The starting design is a 66-residue minibinder with five strands, aimed at a DUF4143 domain-containing protein from an unclassified member of candidate division NC10. It has no settled way of sitting on this target, whose sequence may be one domain of the full protein. Every structure and binding effect here is computed, so treat each as a plausible guess rather than a measurement.

Target sequence: MELKAYQAYRNPELDIRYWRTSTGMEVDFILGEMDVALEIKGARRVHEGDLKGLTALLTEHKAKHPLLISLEREPRKIGAKVRALPWEMFLRELWSGALGV

Starting binder: GGYTFFSQSGDDFLAAYLDLKSNRLVVLRRRRDRLRLSFYRNVSLEESERIARELAGLPVEVRRIP

The two are predicted to dock like this:
């Protein structure tokens, strides 16, 4: 995993990890101290089944920004606690500092 | 405003955003089993297009964002 420019610009010590349970549930990226938890899909429509990893993470951790990133065109809440974001909106929020990382 | 850059082939994709006020580019790229975030500073629109096309290895859709 490479974050060359980001580390040089904002925080070279930013922790970026995968998260996985013993049962195989996983989340693609964890940024910072559980500040952002990301599941990323290259799909034009996402479903509740795409939340399994994030849902599992949220039963054990308080992520400030649990996000499902996709090719959908509008942001929406999916499940009780997850923001489904278009990739464009995610990238703008990340770069603007809105996500705290 | 800025520009977005997008390319997709199967499950692989490149999605990028250039912020024109700050001249900063962020690129999200998925290749097979790997996700990569890359950040670039002090890049022009022309440089950003070149970076996106080189990383994607495919035609890249460019769209202006107000």
């Amino acid at each position: 995993m490479e974050l060359k420019a980001y580390q040089a610009y904002r925080n070279p010590e930013l922790d970026i990890r995968y998260w996985r349970t013993s049962t195989g549930m996983e989340v693609d990226f964890i940024l910072g101290e559980m500040d952002v938890a990301l599941e990323i899909k290259g799909a034009r429509r996402v479903h509740e089944g795409d939340l399994k990893g994030l849902t599992a993470l949220l039963t054990e951790h308080k992520a400030k920004h649990p996000l499902l990133i996709s090719l959908e065109r509008e942001p929406r809440k999916i499940g009780a606690k997850v923001r489904a974001l278009p990739w464009e909106m995610f990238l703008r929020e990340l770069w603007s500092g809105a996500l705290g990382v | 405003g800025g520009y977005t850059f997008f390319s997709q082939s199967g499950d692989d994709f490149l999605a990028a955003y250039l912020d024109l006020k700050s001249n900063r580019l962020v690129v999200l790229r998925r290749r097979r089993d790997r996700l990569r975030l890359s950040f670039y500073r002090n890049v022009s629109l022309e440089e950003s297009e070149r970076i996106a096309r080189e990383l994607a290895g495919l035609p890249v859709e460019v769209r202006r964002i107000p």

All swaps are in the binder. Each variant is built on the running best, which at first is the starting design.

## Variant 1: V26->I

V26, on the binder's third strand, has no partner we can assign while the pose is unsettled. The binder bearing V26->I is predicted to engage the target about as tightly as the running best does. The pose remains uncertain, so one extra methyl group seems too little to anchor it. V26 stays.

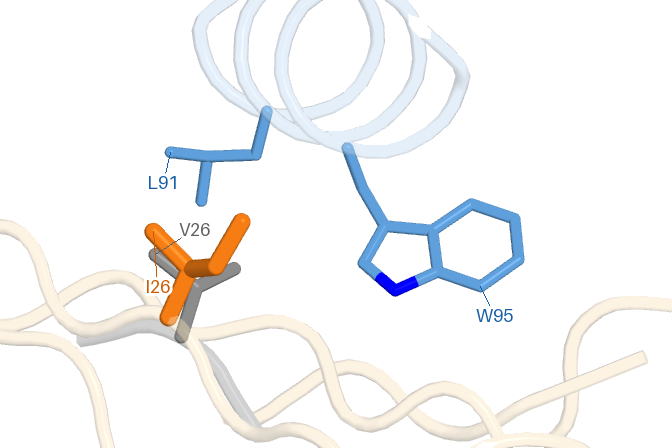
V26->I near target L91 and W95, with the old side chain gray, the new one orange and target residues blue. Each close-up shows one of several predicted models, with close polar atoms joined by dashes; the discussion ignores those that don't recur across predictions.

## Variant 2: Y17->W + F39->W

These swaps enlarge aromatics on the second and fourth strands, neither with known contacts yet. Should the binder carry both, its affinity for the target is expected to fall. There is still no reliable placement, so contacts cannot explain the loss or say which tryptophan matters. Both are dropped.

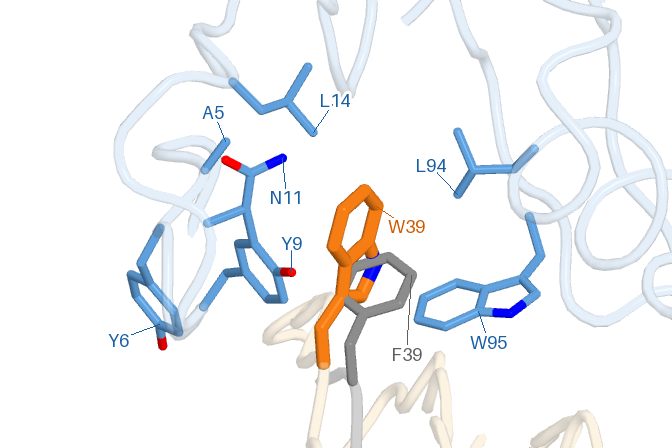
F39->W with target residues including N11, L14, L94 and W95.

## Variant 3: R41->K

R41, on the fourth strand, likewise has no assignable partner. With R41->K, the predicted affinity stays about where it was. Lysine preserves the positive charge and much of the reach, and the binder still fails to settle. We keep R41.

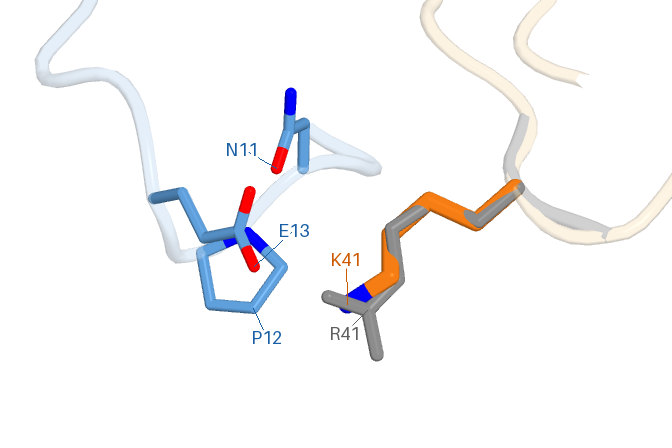
R41->K near target N11, P12 and E13, with the old binder laid onto the new pose.

## Variant 4: A15->F

A15 offers only a methyl group from the second strand, with no defined contact. Carrying A15->F, the binder forms a modelled interaction far stronger than that of the running best. It now takes a well-defined pose, with F15 against the target's loop residue L71 and helix residue W87. The ring probably fills a hydrophobic space between them that alanine leaves open, giving the sheet an anchor. This becomes the running best.

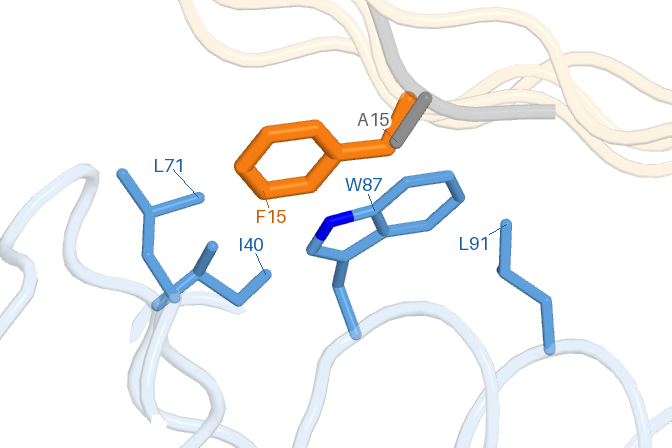
A15->F among target I40, L71, W87 and L91.

## Variant 5: V43->P

V43 lies in a binder loop and just grazes target Y6. The V43->P variant is predicted to keep roughly the affinity of the running best. Proline makes no lasting contact, and binder F39 loses its hold on target L14. Apparently this edge of the interface tolerates a little rearrangement. With nothing gained, V43 remains.

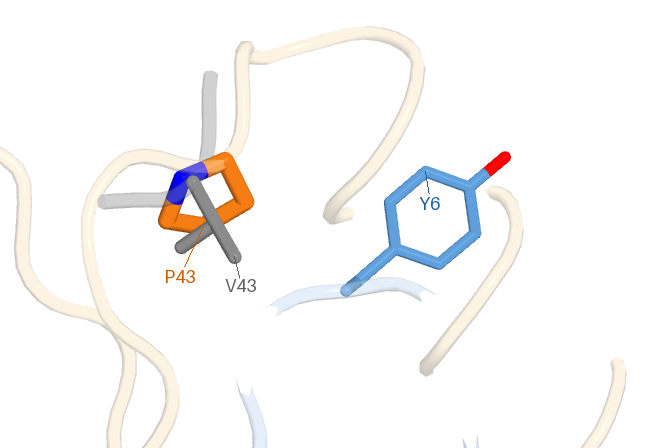
V43->P beside target Y6.

## Variant 6: F6->V + Y17->V

Binder F6, on the first strand, shares target L71 and W87 with F15, while Y17 lies against target L91 and R92. The binder bearing both valines is predicted to engage the target far less tightly than the running best does. The defined pose disappears. Valine suits a strand but is probably too short to cover what these rings cover, though we cannot split the loss between them. Both rings stay.

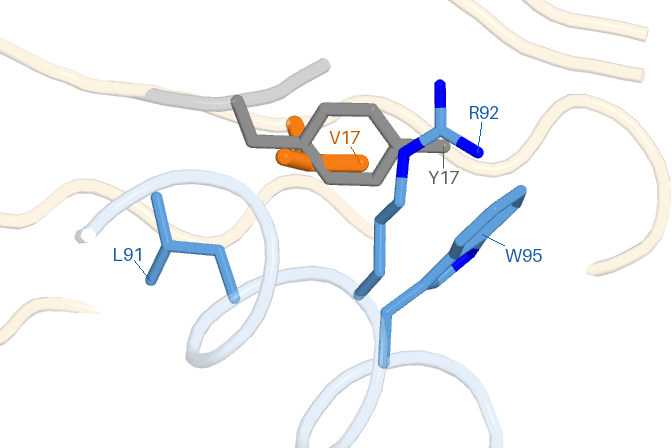
Y17->V with target L91, R92 and W95.

## Variant 7: F5->H + F6->R

Binder F5 only brushes target W87, whereas its neighbour F6 rests on both L71 and W87. Should the binder carry F5->H + F6->R, its computed affinity will fall sharply. It no longer docks in any dependable way. Arginine brings a charge to a greasy patch and histidine makes position 5 more polar, and either could be responsible. Neither is kept.

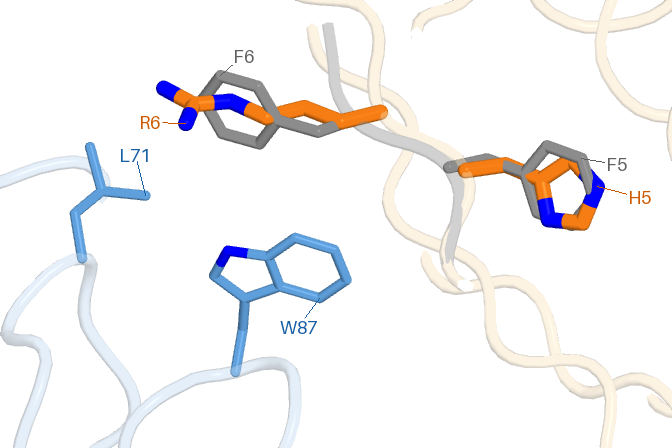
F5->H + F6->R near target L71 and W87.

## Variant 8: L28->K + F39->R

Binder L28, on the third strand, meets target I40, and binder F39 lies against target L14, L94 and W95. With L28->K + F39->R, the predicted affinity drops a long way. The placement becomes uncertain again. Both swaps put positive charge against nonpolar side chains, where shedding water would presumably cost more than the contact repays. The pair is discarded.

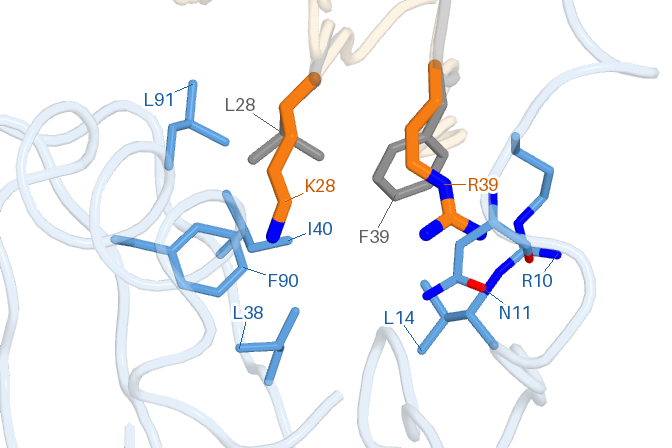
L28->K + F39->R laid onto the earlier design's pose, with target residues including L14, I40, F90 and L91.

## Variant 9: T4->R + F5->Y

Binder T4 sits against W87 and E88 of the target helix, and F5 has its glancing contact with W87. Carrying both swaps, the binder forms a predicted interaction weaker than that of the running best. R4 keeps both partners and adds a salt bridge to E88, while Y5 grazes W87 as before. The contacts don't account for the loss. An exposed salt bridge may be worth little, or the added hydroxyl may sit badly. The running best is unchanged.

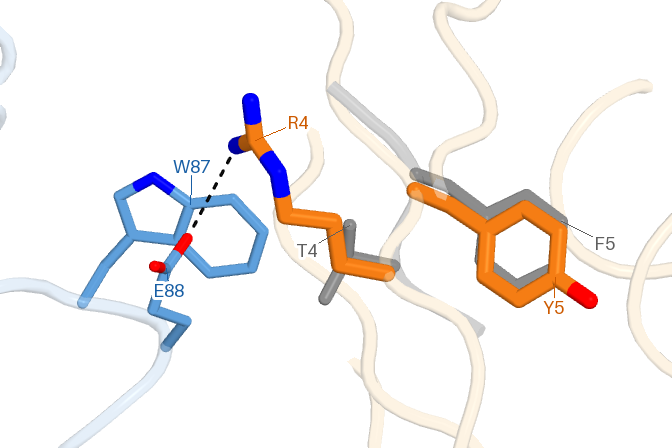
T4->R + F5->Y with target W87 and E88.

## Variant 10: F5->D

Here binder F5, at the fringe of target W87, changes alone. The F5->D variant is expected to lose a great deal of affinity. The pose dissolves, which so slight a contact hardly explains. Side chains alternate faces along a strand, and T4 and F6 face the target, so F5 may mainly support the binder's own fold. Aspartate, charged and a poor strand former, would do that badly. F5 stays.

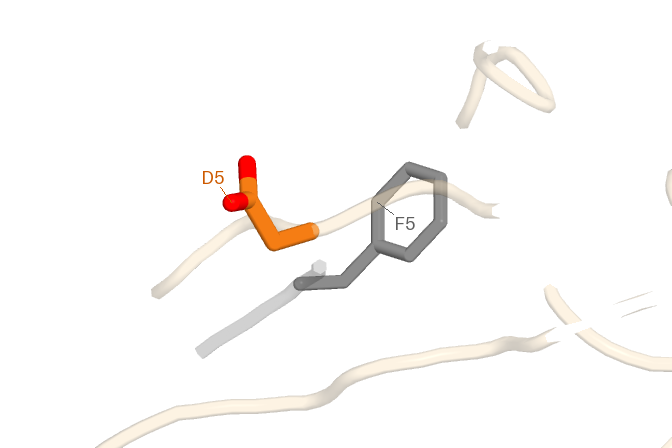
F5->D, with no target residue close enough to be drawn.

## Variant 11: F15->L + P66->G

Binder F15 lies against target L71 and W87, and the C-terminal P66 lightly touches target R92. The binder bearing F15->L + P66->G is predicted to engage the target much less tightly than the running best does. Both new residues keep the old partners, and binder R41 even gains a hydrogen bond to the backbone of target R10. Leucine may fill the space less well than a flat ring, or glycine may loosen the terminus, but the contacts don't decide it. Both are dropped.

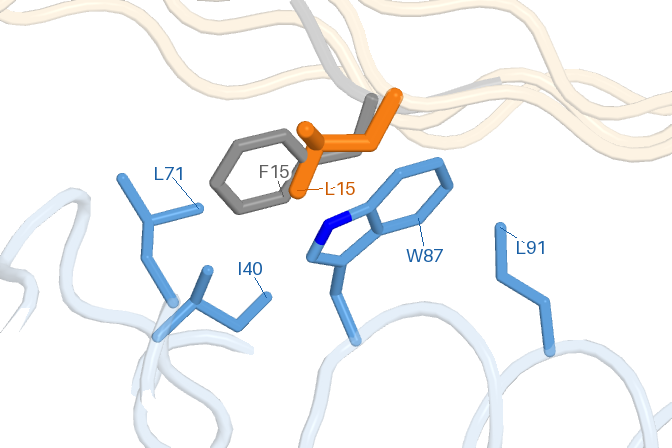
F15->L among target I40, L71, W87 and L91.

## Variant 12: F13->Y + Y17->F

On the binder's second strand, F13 covers target I40 and G42, and Y17 meets target L91 and R92. Should the binder carry this pair, its modelled affinity will fall. Y13 keeps the same partners, and F17 adds target W95 to its own, so no lost contact explains it. Perhaps a hydroxyl is unwelcome at 13 or useful at 17. We keep the original pair.

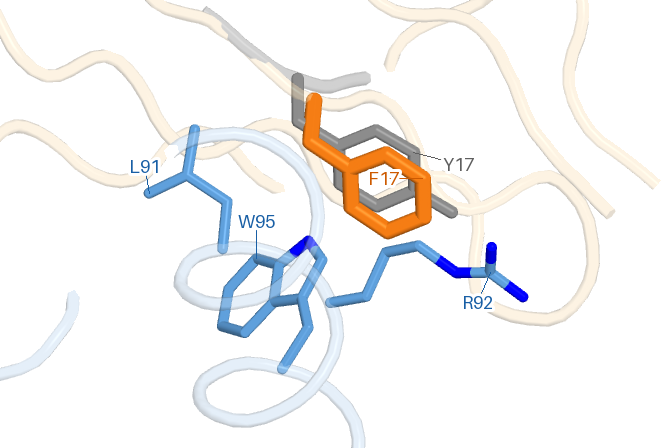
Y17->F with target L91, R92 and W95.

## Variant 13: F5->E + F15->K

These swaps replace the binder ring that skims target W87 and the one that sits against L71 and W87. With F5->E + F15->K, the predicted affinity falls steeply. No clear pose survives. Lysine puts a charge at the hydrophobic anchor, and glutamate echoes the acid that was damaging by itself at position 5, so both probably contribute. Neither goes forward.

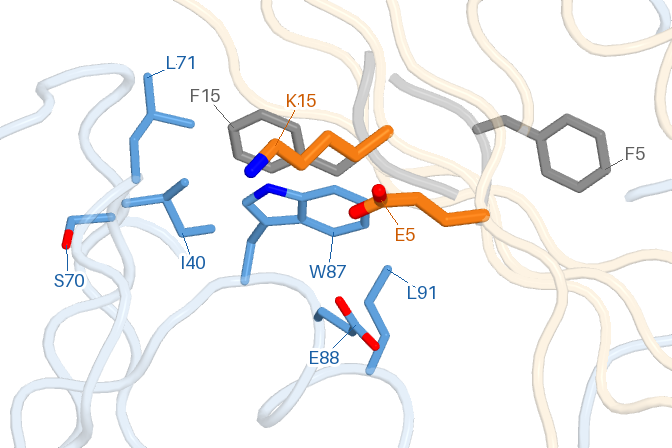
F5->E + F15->K laid onto the earlier design's pose, with target residues including L71, W87, E88 and L91.

## Variant 14: L20->E + R24->K

L20, in a binder loop, has no regular partner on the target, while R24, on the third strand, lies against target W95. Carrying L20->E + R24->K, the binder forms a computed interaction stronger than that of the running best. E20 stays clear of the target and K24 still meets W95, so the contacts show no cause. Glutamate may suit an exposed loop better than leucine, or lysine may lie more comfortably along the indole. Both enter the running best.

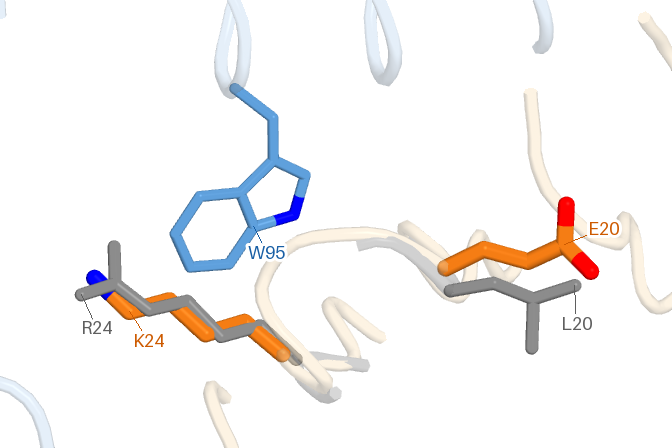
L20->E + R24->K with target W95.

## Variant 15: S9->D + V26->I

S9, on the binder's first strand, makes no persistent target contact, and V26 now rests on target L91 and W95. The S9->D + V26->I variant is predicted to gain affinity. D9 remains out of contact, but I26 reaches target L94 as well, and binder S22 gains a hydrogen bond to W95. The extra methyl plausibly fills a gap along the helix, which could not help in variant 1 without a settled pose. Still, D9 may share the credit. Both are carried forward.

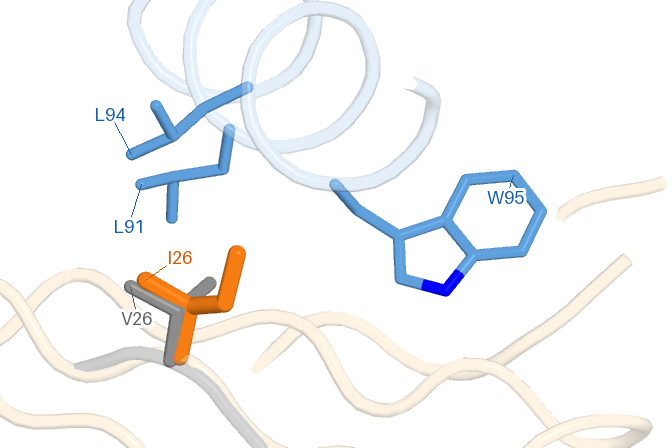
V26->I against target L91, L94 and W95.

## Variant 16: F5->Y + F15->A

Binder F5 again starts at the margin of target W87, with F15 spanning L71 and W87. The binder bearing F5->Y + F15->A is expected to engage the target far less tightly than the running best does. Y5 still skims W87, but A15 loses L71 and the binder shifts on the target. Given variant 4, the missing ring at 15 is the likely main cause, although Y5 may add to it. Both phenylalanines stay.

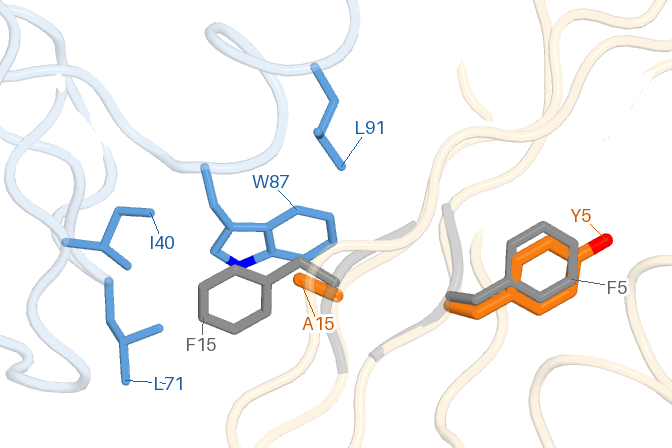
F5->Y + F15->A with target I40, L71, W87 and L91.

## Variant 17: I26->M

Binder I26 nestles among target L91, L94 and W95. Should the binder carry I26->M, its predicted affinity will fall a long way. Methionine touches the same residues, but binder S22 loses its hydrogen bond to W95, and binder L37 trades target L94 for I16. Valine and isoleucine are both compact and branched at the beta carbon, so the longer, more flexible chain probably disturbs the fit around it. I26 is retained.

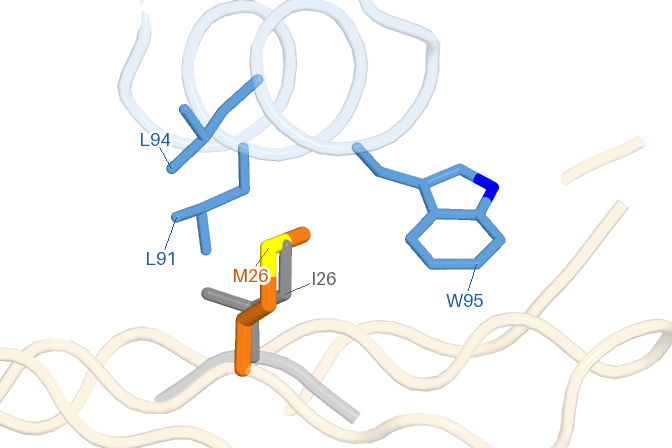
I26->M against target L91, L94 and W95.

## Variant 18: I65->E

I65, on the binder's fifth strand, lies along target R92. With I65->E, the modelled affinity falls. Glutamate forms a salt bridge with R92, but the nonpolar contact goes, and binder I26 loses target L91. An ion pair near solvent seems a poor exchange for that packing. I65 stays.

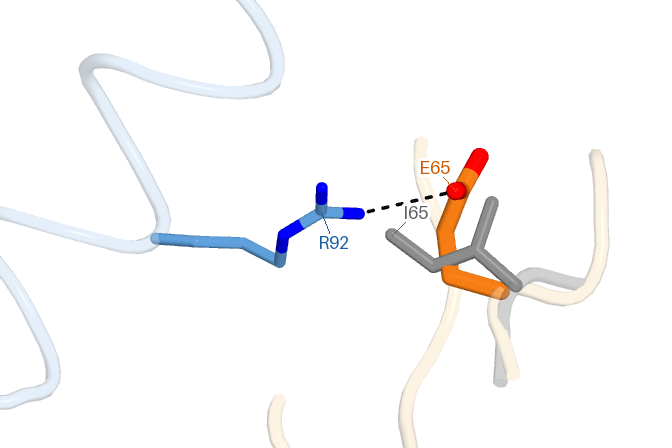
I65->E beside target R92.

## What this target wants

The best design overall is variant 15, which carries S9->D + A15->F + L20->E + R24->K + V26->I. It has a well-defined modelled interface and is predicted to bind far more tightly than the start.

Final binder: GGYTFFSQDGDDFLFAYLDEKSNKLIVLRRRRDRLRLSFYRNVSLEESERIARELAGLPVEVRRIP

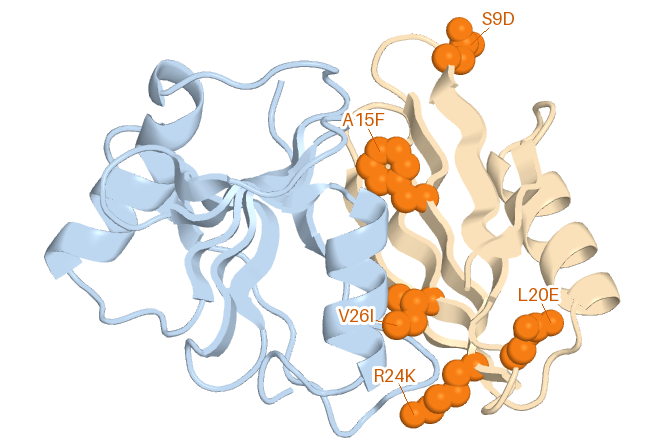
The whole final complex, with the target pale blue, the binder pale orange and the side chains that differ from the start as orange spheres.

The predictions favor a largely hydrophobic sheet laid against the target helix running from W87 to W95. The clearest preference is phenylalanine at binder position 15, joining F6 against target L71 and W87. Farther along, they favor a compact branched residue at 26, with isoleucine meeting target L91, L94 and W95, and a nonpolar one at 65 against target R92. Binder Y17 covers target L91, R92 and W95, though its role is only probed in paired swaps.

Beside the helix, binder F13, L28 and L35 gather on target I40, while binder L37 and F39 meet target L94, with F39 extending to A8, N11 and L14. Polar links complete the modelled interface: binder Q8 to the target's G42 backbone, S22 to target W95, R63 to target E88, and the P66 backbone to target R92. The acids at binder 9 and 20, both off the interface, and the lysine at 24 arrive in favored pairs, so their individual worth is unknown.

The predictions argue against shrinking the interface rings, putting charge on the hydrophobic face, or using methionine at 26. They also favor keeping binder F5, however little of the target it touches. A new salt bridge is no assurance of improvement, since both variants that gain one, to target E88 or R92, are predicted to bind less tightly.